Client: The target is the probable chemoreceptor glutamine deamidase CheD from Vibrio: MANEFLPKTEALNLMPGEIFFGHHRGWIHTLLGSCVAITLWHPKTQLVGMCHYLLSQRSALGEEAKQPEGYYASDVVAYFSLQCRRHQINPKECVVKVFGGSTMFAGHYSKVASINVAQQNVRLGMQLLKEHGFQVSRNDVGGKRYRKVFFDVQNGDVWVQYGRSSAREVAY

The starting minibinder is: MKLYNVIYIKTPDIYLMIEFYLGDDGEVEAVIIDESEDEAFEKIMTLEEADKYVEDLKKKYGDNIEEIVITSLN

Consultant: The structures, and each change's effect on binding, are computed rather than measured.

Client: The first trial is M1F/V6M/D34L. Binder Met1 rests on target Ala113, binder Val6 on target Pro16, and binder Asp34 grazes target Tyr146. What happens?

Consultant: The set is predicted to destabilize the complex greatly. No reliable binding arrangement emerges, so contacts cannot show which change is responsible.

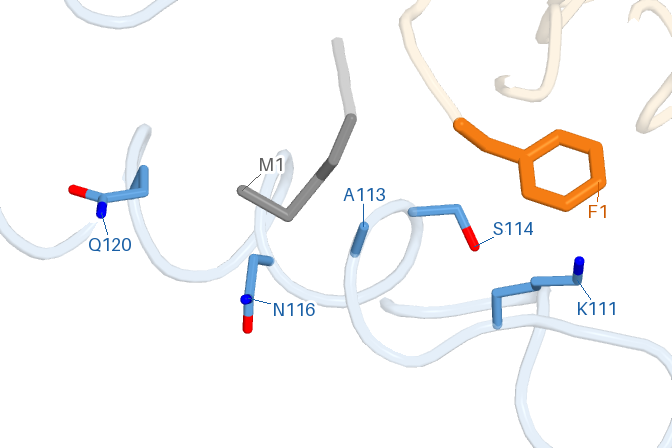
M1F near target Ala113 and Ser114, with the old side chain gray, the new one orange and target residues blue. The close-ups each come from a single predicted structure, whose polar contacts are dashed; the discussion ignores those that don't recur across predictions.

Client: And Y8W/Y21Q/I68M? Binder Tyr8 lies against target Met15 and Pro16, and binder Ile68 against target Pro16 and Tyr71. Binder Tyr21 hydrogen-bonds to target Ser34 and covers target Ala113, Ser114 and Val117.

Consultant: This variant is far less likely to bind, by the model, and cannot be placed with confidence. Reshaping several packing residues together may be too disruptive.

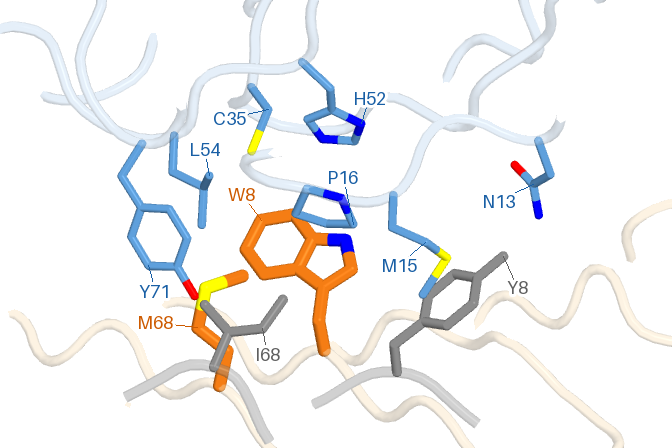
Y8W and I68M with target Met15, Pro16 and Tyr71.

Client: What about E35Y/E39L/I68W? Besides binder Ile68, it replaces binder Glu35, which touches target Leu31 and forms a salt bridge with target Lys148, and binder Glu39, which brushes target Tyr146.

Consultant: It is expected to hurt badly, leaving no dependable pose. Losing the salt bridge could contribute, though this trial doesn't isolate that.

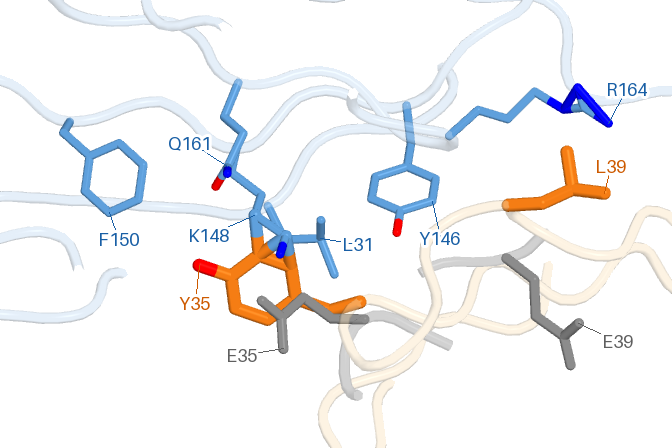
E35Y and E39L with target Leu31, Tyr146 and Lys148.

Client: How does I68Y fare alone, where the isoleucine meets target Pro16 and Tyr71?

Consultant: It is expected to reduce affinity. The tyrosine lies on target Met15 and Pro16, the binder shifts, and binder Tyr21 loses its bond to target Ser34. The larger ring may displace its neighbors.

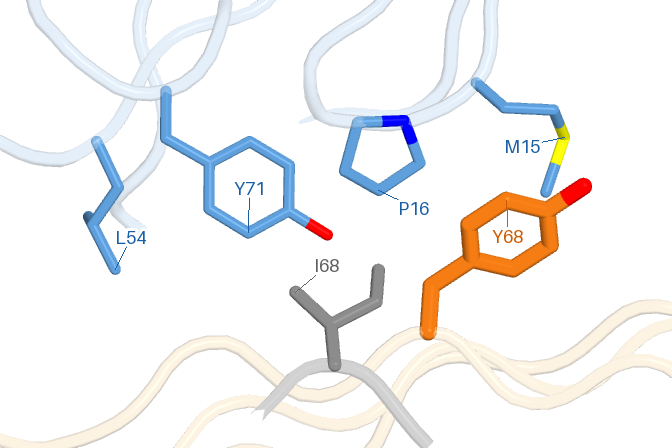
I68Y with target Met15, Pro16 and Tyr71.

Client: Y21F removes the hydroxyl that bonds to target Ser34. Does that matter?

Consultant: The change is predicted to be neutral, and the starting design remains the running best. Phenylalanine still covers target Ser114 and Val117, suggesting that the hydroxyl is dispensable.

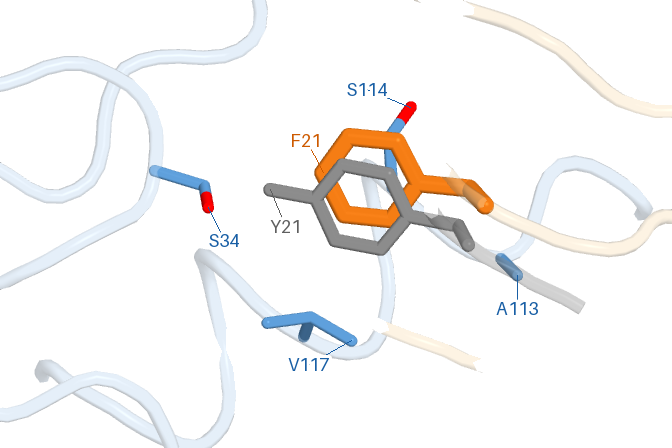
Y21F with target Ser34, Ser114 and Val117.

Client: On the same strand, binder Glu19 also hydrogen-bonds to target Ser34. What does E19Y do?

Consultant: It is predicted to be strongly deleterious, with no credible docking. A bulky ring probably cannot replace the carboxylate at this polar spot.

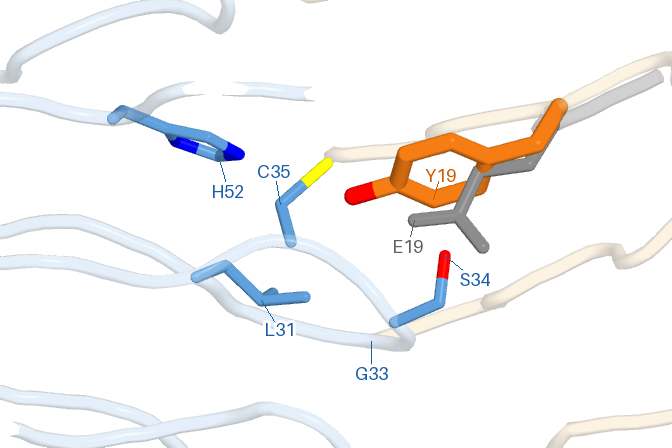
E19Y with target Gly33, Ser34 and Cys35.

Client: Next is Y15D/Y21S/E29A. Binder Tyr15 leans on target Leu31, binder Tyr21 spans target Ser34 and the Ser114 helix, and binder Glu29 skims that helix and target Phe105.

Consultant: Together they are expected to hurt. Binder Asp15 and Ser21 hardly reach the target, binder Ala29 has no lasting contact, and the pose moves. Removing both rings plausibly costs packing.

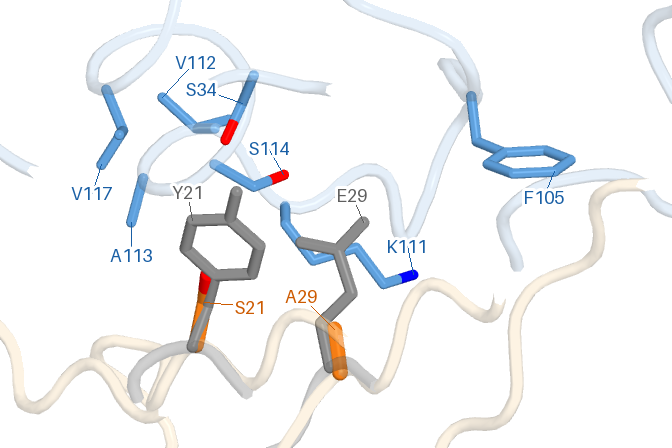
Y21S and E29A with target Ser34, Phe105 and Ser114.

Client: And E42Y, where the binder's fourth-strand glutamate sits against target Phe105 and Tyr109?

Consultant: That is predicted to destabilize the complex. Tyrosine meets the same partners, while distant binder Thr71 loses a hydrogen bond to target Glu64. The local contacts don't explain the result.

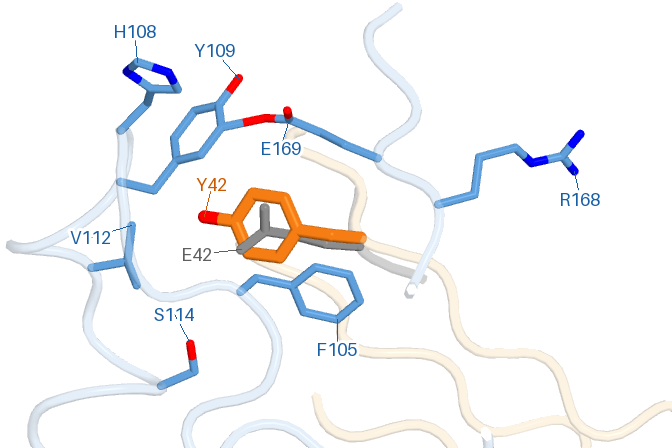
E42Y with target Phe105 and Tyr109.

Client: Binder Ala40, in a loop, touches target Tyr146. What about A40H?

Consultant: The model makes it less likely to bind. Histidine hydrogen-bonds to target Arg164, but the binder shifts, losing packing at target Pro16, Leu54 and Leu55. The extra bulk may force that movement.

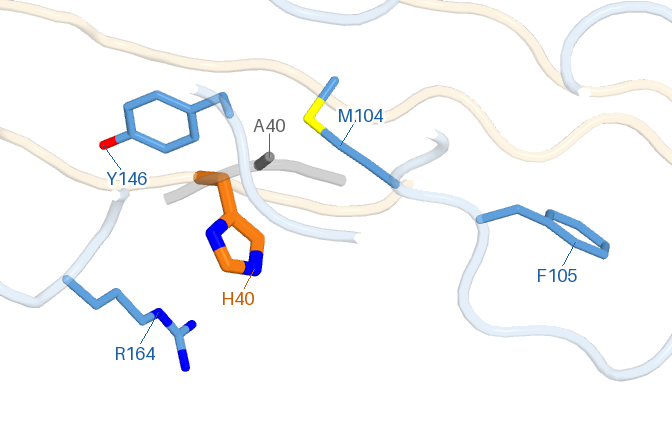
A40H with target Tyr146 and Arg164.

Client: How about L3V/E39A/E42R? Binder Leu3 nestles against target Leu54 and Leu55, binder Glu39 grazes target Tyr146, and binder Glu42 meets target Phe105 and Tyr109.

Consultant: The combination is predicted to be deleterious. The arginine gains a salt bridge to target Glu169, but the valine makes no steady contact. Lost hydrophobic packing may outweigh the new charge pair.

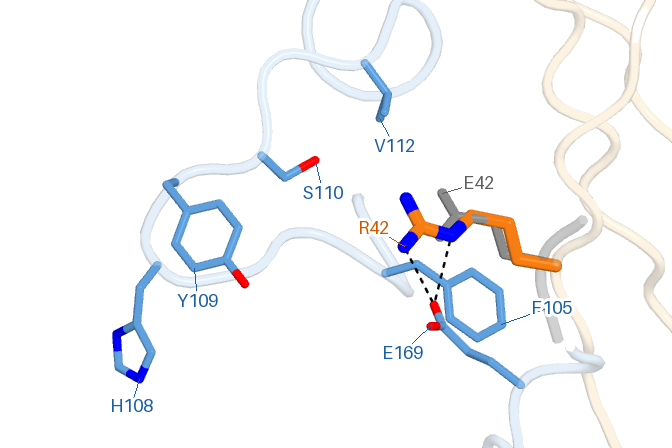
E42R with target Phe105, Tyr109 and Glu169.

Client: What of E35R, at the binder glutamate paired with target Lys148?

Consultant: It is expected to reduce affinity sharply, and no trustworthy pose remains. Two positive side chains probably repel where opposite charges attracted.

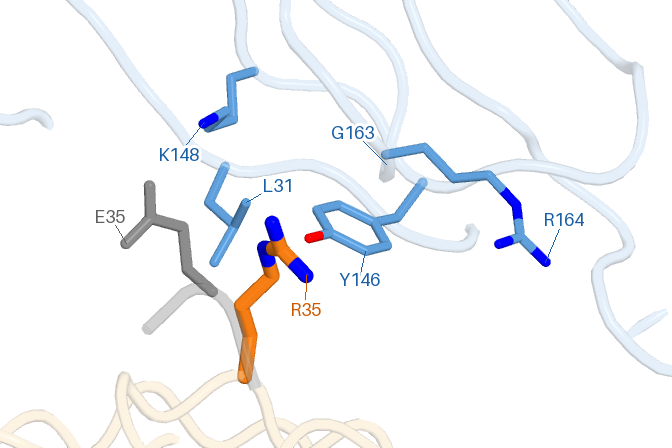
E35R laid onto the earlier design's pose, with target Leu31 and Lys148.

Client: Then Y15E/E35D/I68Y? Binder Tyr15 touches target Leu31, binder Glu35 target Leu31 and Lys148, and binder Ile68 target Pro16 and Tyr71.

Consultant: This set is predicted to stabilize the complex and becomes the running best. Binder Glu15 and Asp35 both form salt bridges with target Lys148, while binder Tyr68 covers target Met15, Pro16 and Tyr71. Since I68Y alone is expected to hurt, the paired acids are a plausible cause, though neither is isolated.

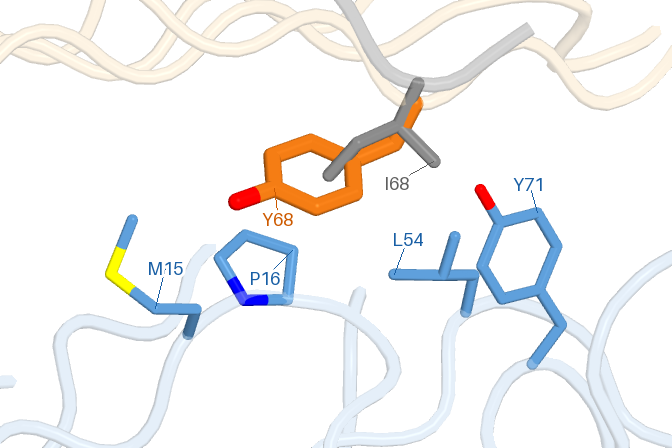
I68Y with target Met15, Pro16, Leu54 and Tyr71.

Client: In this running best, binder Ala40 contacts target Met104. What does A40E do?

Consultant: It is expected to hurt greatly. Glutamate finds no stable partner, and binder Glu37 loses its backbone bond to target Tyr146. As with histidine, the loop may accommodate a larger residue poorly.

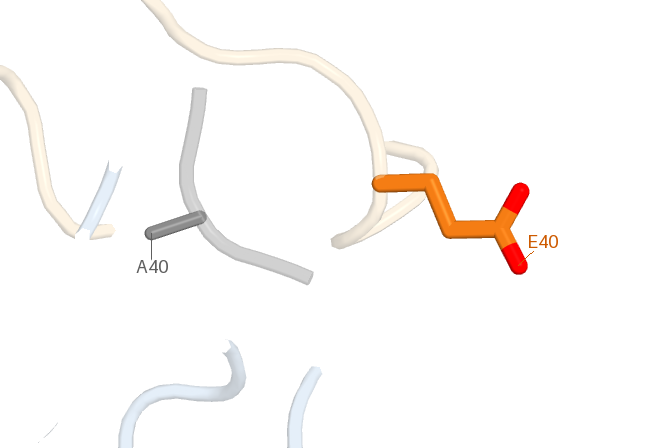
A40E, with the old binder laid onto the new pose.

Client: And V69K? That fifth-strand binder valine bonds to target Gln67 through its backbone.

Consultant: It is expected to enhance affinity greatly and is carried forward. Lysine lies along target Met15, hydrogen-bonds to the backbone of target Pro16 and forms a salt bridge with target Glu18. Its long, positively tipped chain seems suited to a greasy patch beside an acid.

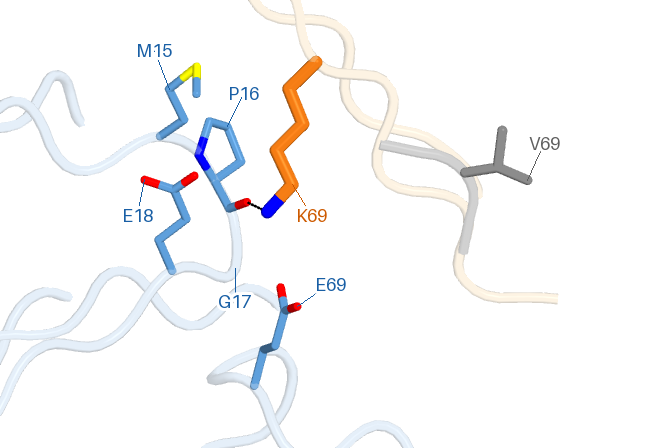
V69K with target Met15, Pro16 and Glu18, the old binder laid onto the new pose.

Client: What about E19N/E27M/D38N? Binder Glu19 bonds to target Ser34, binder Glu27 has no regular partner, and binder Asp38 bonds to target Ser165 and the backbone of target Arg164.

Consultant: These are predicted to be highly deleterious. The pose shifts, binder Met27 reaches target Tyr109 and binder Asn38 bonds to target Tyr146, but binder Asn19 only brushes target Ser34. Losing the bonds to that serine may be the main cost.

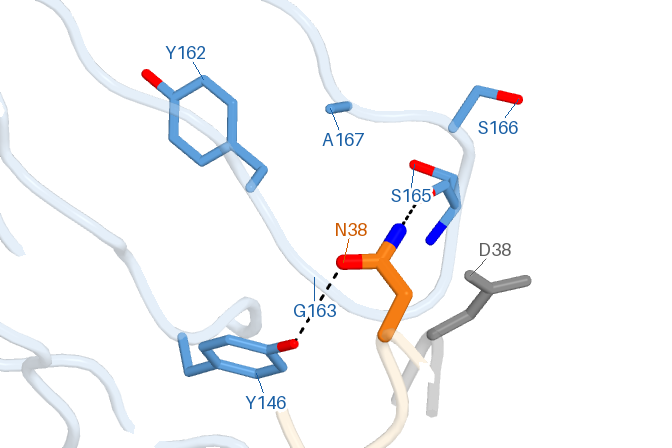
D38N with target Tyr146, Gly163 and Ser165, the old binder laid onto the new pose.

Client: And Y8W/E29N/K69N? Binder Tyr8 bonds to target Asn13 and covers target Met15 and Pro16. Binder Glu29 skims target Phe105 and Lys111, and binder Lys69 engages target Met15, Pro16 and Glu18.

Consultant: By the model, binding becomes far less likely, with no convincing pose. Removing the lysine probably contributes, though tryptophan might also crowd the site.

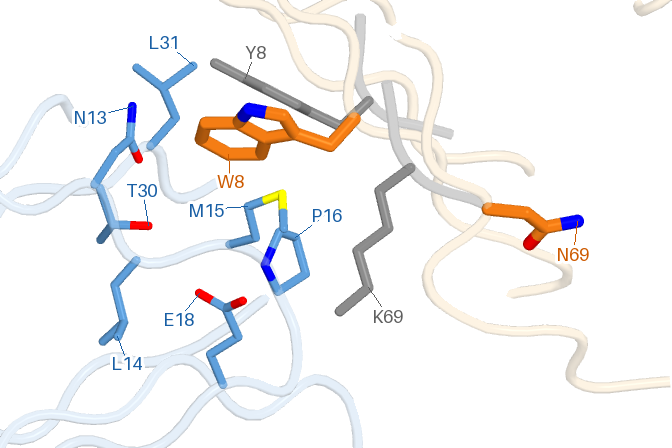
Y8W and K69N with target Asn13, Met15, Pro16 and Glu18.

Client: Which design is best overall?

Consultant: The one carrying Y15E/E35D/I68Y/V69K, predicted to bind far better than the start: MKLYNVIYIKTPDIELMIEFYLGDDGEVEAVIIDDSEDEAFEKIMTLEEADKYVEDLKKKYGDNIEEYKITSLN

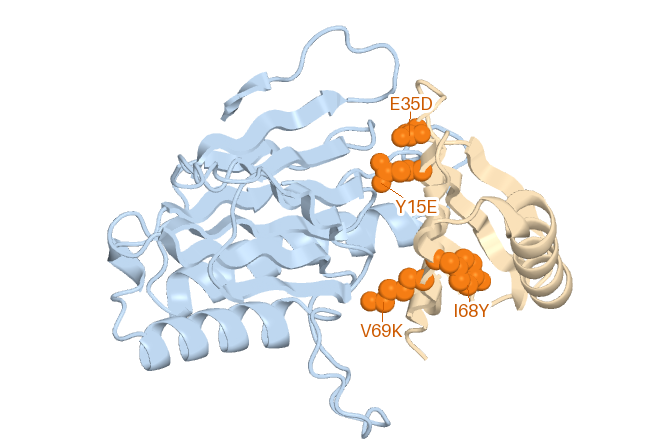
The whole final complex, target pale blue and binder pale orange, with side chains that differ from the start as orange spheres.

Client: So what does this target want from a binder?

Consultant: The predictions favor matched charges around a hydrophobic center. The clearest case is lysine at binder position 69, facing target Glu18. Acids at binder positions 15 and 35 appear to suit target Lys148, and glutamate at 19 suits target Ser34. At binder position 21, either tyrosine or phenylalanine can cover the target's Ser114 helix.

The modelled packing comes from binder Leu3 on target Leu54 and Leu55, binder Val6 and Tyr8 on target Pro16, and binder Met17, Val31 and Ile33 across target Leu31, Met104 and Phe105, though that last trio is never varied.

The predictions disfavor a positive charge at binder position 35, tyrosine at 19 or 42, tyrosine at 68 on its own, and larger residues in place of the alanine at 40.